Student: A tryptophan on a strand stands out at this site on the target, a bacterial BrnT family toxin. How does the starting nanobody meet it?

Target: MNTPFDPEKDALNREKHKLPLSFGSTIFEDDNHLILPSIRPEDGEERFKVIGMASGKLFTGVFTWRDDQARFISLRRSNKGEERAYHSPC

Starting nanobody: ELQLVESGGGLVQAGGSLTVSCAASGFTISRYATGWSRQAPGKERELVAYILQLGYTSYEDTVKGRFTISRDNAKNTLYLQMNSLKPEDTAMYYCARLDTRTIRWGYWGQGTQVTVSG

Tutor: That is target Trp65, touched by binder Tyr50, Leu98 and Trp105. The binder's CDR2 loop covers the target strand from Leu34 to Pro37, CDR1 meets target His33, and CDR3 reaches target Phe28 and Asp68 to Ala70. Numbering is sequential along each chain, with no antibody scheme. Every structure and outcome here is computed, and none is measured.

Student: What happens with Leu52→Trp and Ile103→Met in the binder?

Tutor: The predicted effect is strongly negative. Leu52 in CDR2 rests against target Ile35 and Phe48, while Ile103 in CDR3 meets target Ser25 and Phe28 and pairs backbones with Ala70. Tryptophan may be too bulky, but this design has no reliable placement to inspect.

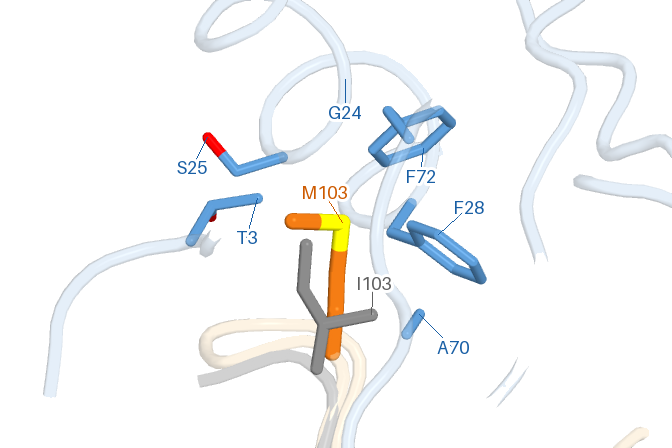
Binder Ile103→Met is shown with the old side chain gray, the new one orange, and target residues including Ser25, Phe28 and Ala70 blue. Each close-up shows one of several predicted models, with close polar atoms joined by dashes; the discussion ignores those that don't recur across predictions.

Student: And Leu52→Thr with Leu54→Arg?

Tutor: That is computed to be highly unfavorable. Leu54 in CDR2 lies among target Leu34, Leu36, Pro89 and Cys90. Both changes bring polar groups to greasy surfaces, a plausible mismatch, though the new contacts are uncertain.

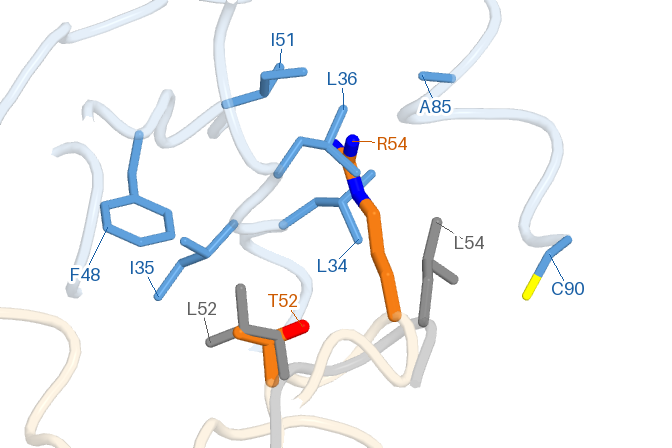
Binder Leu52→Thr and Leu54→Arg appear with target Leu34, Ile35, Leu36 and Phe48.

Student: What about Ile103→Pro and Trp105→Phe in CDR3?

Tutor: The predicted effect is large and negative, with no dependable pose. The original residues form backbone hydrogen bonds with target Ala70 and Asp68. Proline lacks a backbone NH and may disrupt that pairing, while phenylalanine offers target Trp65 less surface.

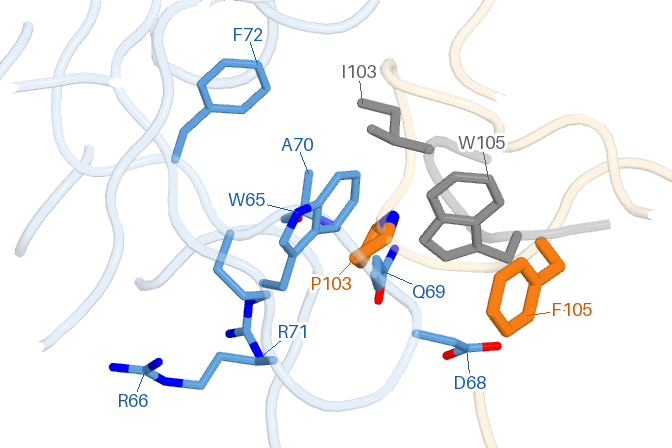
Binder Ile103→Pro and Trp105→Phe are drawn with target Trp65, Asp68 and Ala70.

Student: Suppose Leu54→Arg comes with Leu52→Val?

Tutor: This design is computed to be unfavorable, and it docks differently. Val52 touches target Leu34 instead of Ile35 and Phe48. Binder Arg54 hydrogen-bonds to the target backbone at Asn32 and Tyr86 and lies against Ser88 and Cys90. Alongside this arginine, valine costs less than threonine, perhaps because it has no hydroxyl to bury.

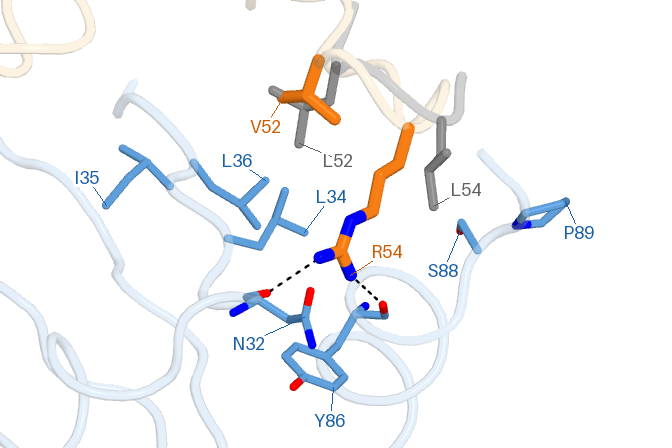
Binder Leu52→Val and Leu54→Arg appear with target Asn32, Leu34, Tyr86 and Ser88.

Student: How do Leu52→Ile and Leu54→Trp fare?

Tutor: They are computed to be very unfavorable, leaving the placement unresolved. Both stay hydrophobic, so shape probably matters too along target Leu34 to Leu36.

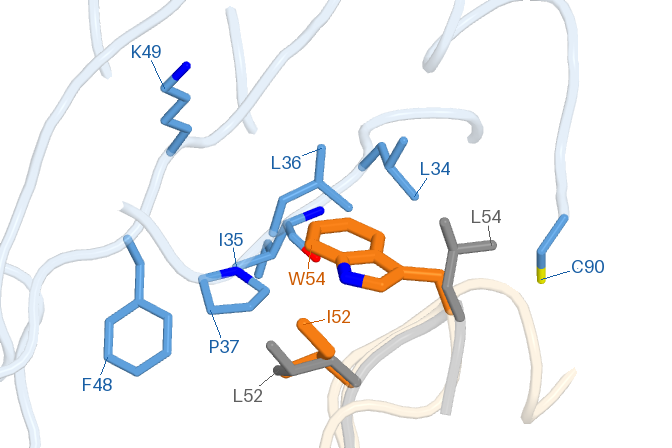
Binder Leu52→Ile and Leu54→Trp are shown with target Leu34, Ile35, Leu36 and Phe48.

Student: And Leu52→Ile with Tyr56→Val?

Tutor: The predicted effect is strongly negative. Tyr56 in CDR2 touches target Pro37 and Phe48 and hydrogen-bonds to Glu46. Valine's side chain cannot make that bond, but no clear pose emerges, and the isoleucine could be responsible.

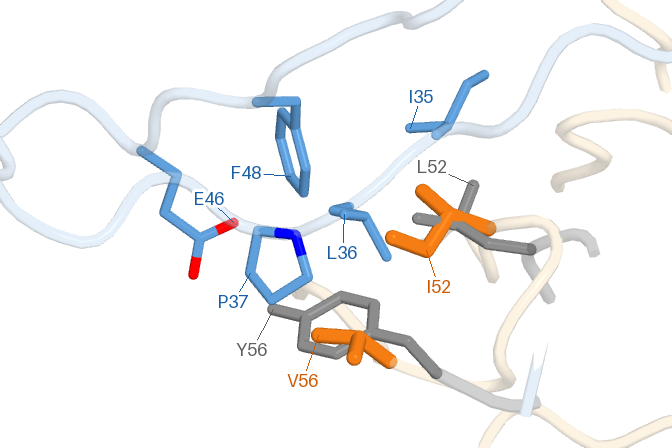
Binder Leu52→Ile and Tyr56→Val appear with target Ile35, Pro37, Glu46 and Phe48.

Student: What of Gln53→Leu with Tyr56→Leu?

Tutor: That pair is computed to be highly unfavorable, with uncertain docking. Gln53 in CDR2 hydrogen-bonds to the target backbone at His33 and Ile35. A leucine side chain cannot, which may leave those groups without partners.

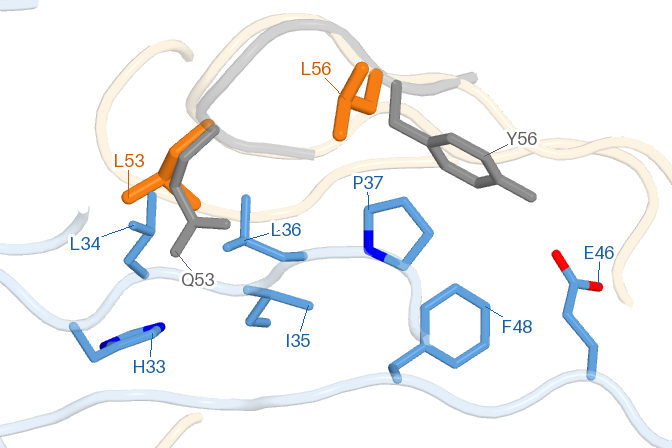
Binder Gln53→Leu and Tyr56→Leu are drawn with target His33, Ile35, Pro37 and Glu46.

Student: What about Ala33→Trp and Tyr56→Thr?

Tutor: The predicted effect is positive, making this the best design so far. Ala33 in CDR1 only grazes target Ile35, whereas Trp33 reaches target Ile35, Phe48, Phe63 and Trp65. Binder Thr56 gives up the tyrosine's contacts, just brushing target Pro37, and binder Leu52 trades target Phe48 for Leu36. Filling a hydrophobic hollow probably outweighs the losses. Both changes carry forward.

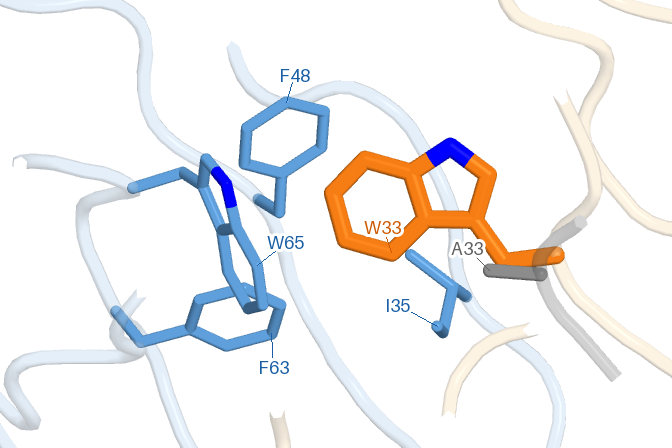
Binder Ala33→Trp appears with target Ile35, Phe48, Phe63 and Trp65.

Student: On that background, what do Ile103→Pro and Trp105→Phe do?

Tutor: They are again computed to be very unfavorable, without a trustworthy pose. Here Ile103 meets target Thr3, Ser25 and Phe28, and Trp105 meets target Trp65 and Asp68. The added CDR1 packing apparently cannot compensate for disturbing this stretch.

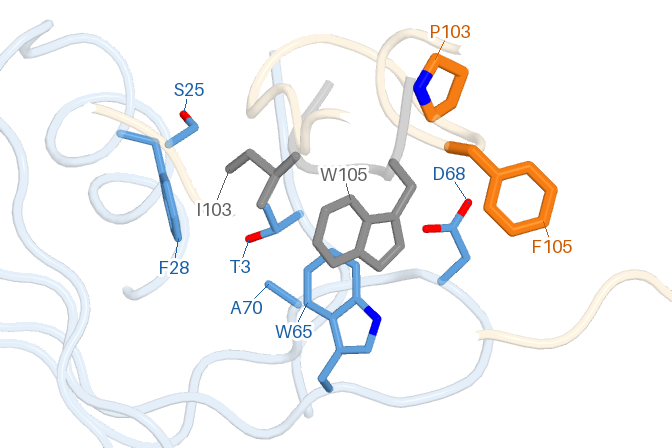
Binder Ile103→Pro and Trp105→Phe are shown with target Thr3, Phe28, Trp65 and Asp68.

Student: And Leu54→Phe with Arg101→Gln?

Tutor: The predicted effect is sharply negative. Leu54 touches target Leu34 and Pro89, while Arg101 in CDR3 hardly reaches target Met1. That makes the rigid ring the likelier culprit, although the new arrangement is unresolved.

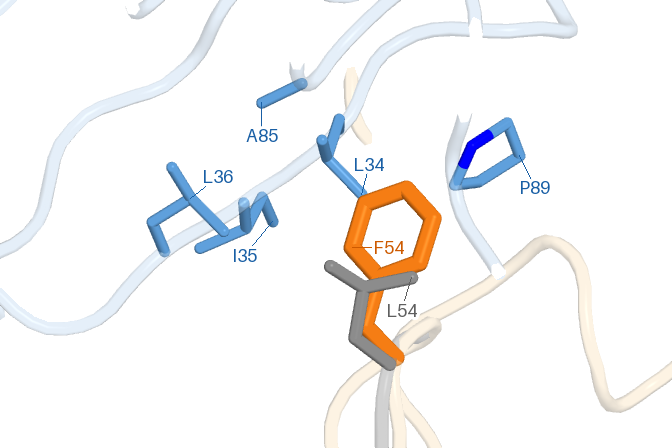
Binder Leu54→Phe appears with target Leu34, Leu36 and Pro89.

Student: How about Tyr32→Arg and Tyr50→Val?

Tutor: These are computed to be strongly unfavorable, and no firm placement results. Tyr32 in CDR1 leans on target His33, while Tyr50 in CDR2 touches target Phe48 and hydrogen-bonds to Glu46. Losing either aromatic side chain could explain it.

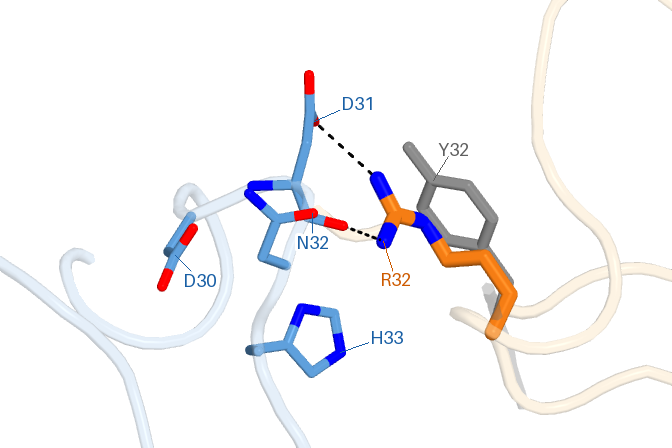
Binder Tyr32→Arg is drawn with target Asp31, Asn32 and His33.

Student: What follows from Arg101→Met and Arg104→His?

Tutor: A large negative effect is predicted, with the pose in doubt. Arg104 in CDR3 lies along target Asp68 and Gln69, hydrogen-bonding to the former's backbone. Histidine is shorter and mostly neutral, so it may suit this acidic loop poorly. Binder Arg101 has little contact to lose.

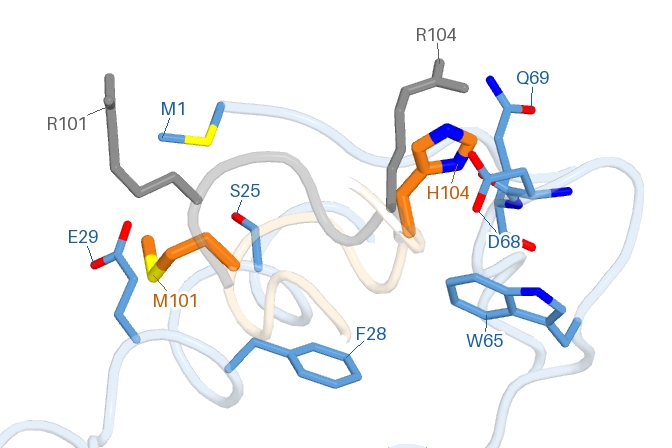
Binder Arg101→Met and Arg104→His appear with target Met1, Phe28, Asp68 and Gln69.

Student: And Arg31→Asp with Leu98→Phe?

Tutor: That design is computed to be highly unfavorable and cannot be placed reliably. Arg31 in CDR1 skims target Asp31, which an aspartate might repel. Leu98 in CDR3 nestles against target Phe28 and Trp65, where a ring might not fit.

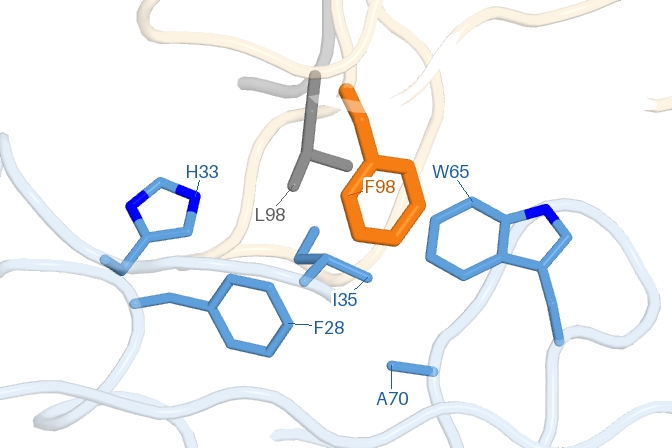
Binder Leu98→Phe is shown with target Phe28, His33 and Trp65.

Student: What do Tyr50→Glu and Arg104→Tyr give?

Tutor: Their predicted effect is strongly negative. The new contacts are unknown, but in the old pose glutamate would face the like charge of target Glu46, and tyrosine would remove a positive charge beside target Asp68.

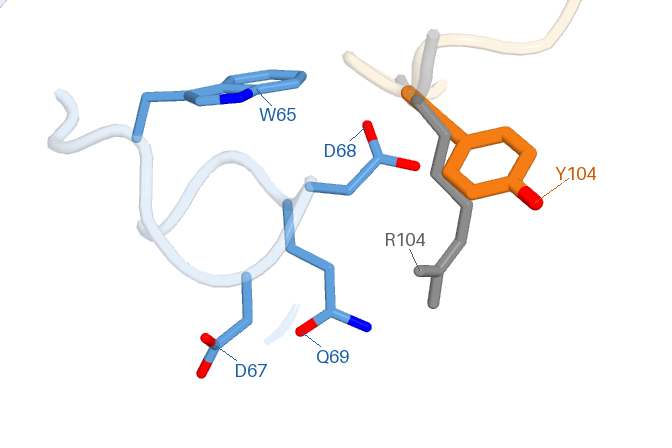
Binder Arg104→Tyr appears with target Trp65, Asp67, Asp68 and Gln69.

Student: How do Leu52→Phe and Trp105→Val fare?

Tutor: They are computed to be very unfavorable. Phe52 keeps target Ile35 and Leu36 and adds Pro37 and Phe48. Val105 still touches target Trp65 and Asp68, but binder positions 104 and 105 lose their hydrogen bonds to that aspartate. Binder Glu44 also nears the like-charged target Asp67, and binder Tyr32 leaves target His33. These costs seem to outweigh the added contacts.

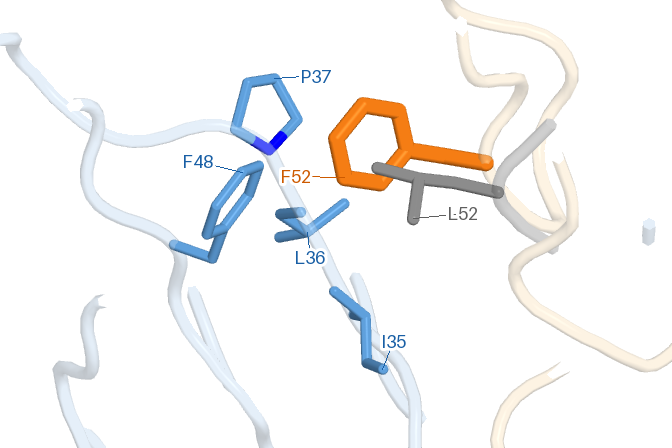
Binder Leu52→Phe is drawn with target Ile35, Leu36, Pro37 and Phe48.

Student: What about Trp33→Ala with Arg101→Lys?

Tutor: The predicted effect is large and negative. Alanine abandons target Phe48, Phe63 and Trp65 and scarcely reaches Ile35, while binder Lys101 makes no lasting contact. Since the arginine was marginal anyway, this suggests that the tryptophan matters most.

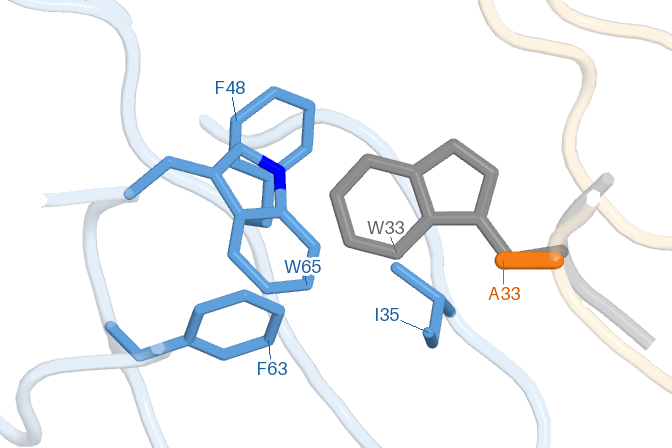
Binder Trp33→Ala appears with target Ile35, Phe48, Phe63 and Trp65.

Student: And Tyr32→Lys with Gln53→Thr?

Tutor: This is computed to be strongly unfavorable, with no settled pose. Lysine removes the ring beside target His33, and threonine is probably too short to reproduce glutamine's bonds to the target backbone at His33 and Ile35.

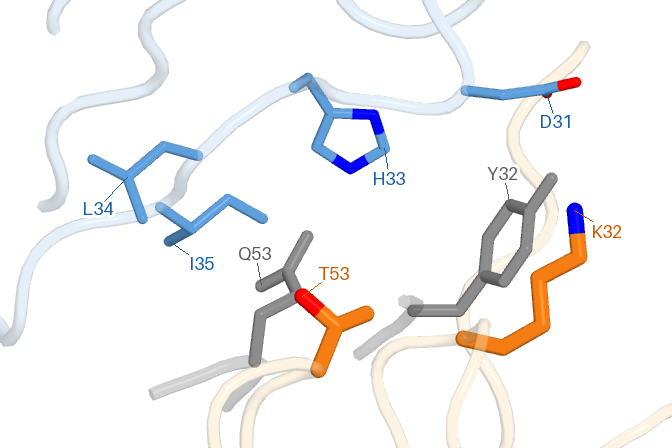
Binder Tyr32→Lys and Gln53→Thr are shown with target Asp31, His33, Leu34 and Ile35.

Student: What happens with Leu54→Met and Arg101→Val?

Tutor: The pair is computed to be favorable, and both changes are kept. Met54 retains target Leu34 and Pro89 and also reaches Cys90, while binder Val101 has no consistent partner. A flexible, nonpolar chain may fit here better than rings or arginine, though the two changes' contributions cannot be separated.

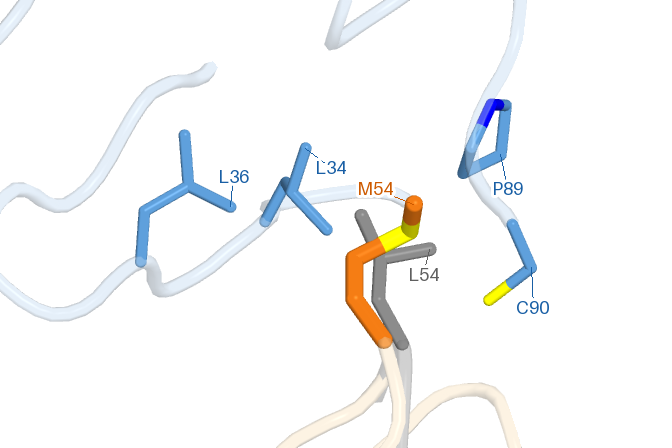
Binder Leu54→Met appears with target Leu34, Leu36, Pro89 and Cys90.

Student: Which design is best overall?

Tutor: The one carrying Ala33→Trp, Leu54→Met, Tyr56→Thr and Arg101→Val. It is computed to be far more favorable than the start, and its interface is predicted with confidence.

Its sequence: ELQLVESGGGLVQAGGSLTVSCAASGFTISRYWTGWSRQAPGKERELVAYILQMGTTSYEDTVKGRFTISRDNAKNTLYLQMNSLKPEDTAMYYCARLDTVTIRWGYWGQGTQVTVSG

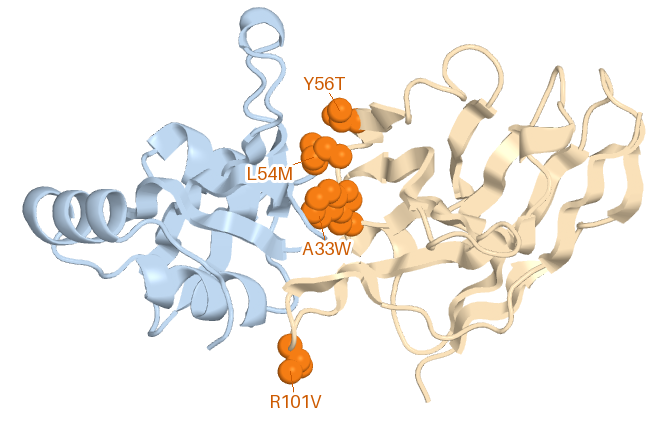
The whole complex shows the target pale blue and the binder pale orange, with side chains that differ from the start as orange spheres.

Student: So what does this target want from a binder?

Tutor: The predictions favor closely fitted hydrophobic packing edged with hydrogen bonds. At the center, they favor tryptophan at binder position 33, against target Ile35, Phe48, Phe63 and Trp65. Around it, binder Leu52 and Met54 supply nonpolar chains for target Leu34 to Leu36, binder Leu98 and Ile103 cover target Phe28, and binder Trp105 adds a broad ring against target Trp65.

At the edges, they favor binder Tyr32 beside target His33, binder Gln53 bonding to the target backbone, binder Tyr50 and Ser58 offering hydroxyls to target Glu46, and binder Arg104 along target Asp68. Binder positions 56 and 101 can accept smaller residues.

Because the changes come in pairs, individual warnings are inferences. Still, the predictions argue against replacing binder Leu52, putting rings or charge at 54, placing proline at 103, shrinking either interface tryptophan, or bringing acidic side chains near the target's own.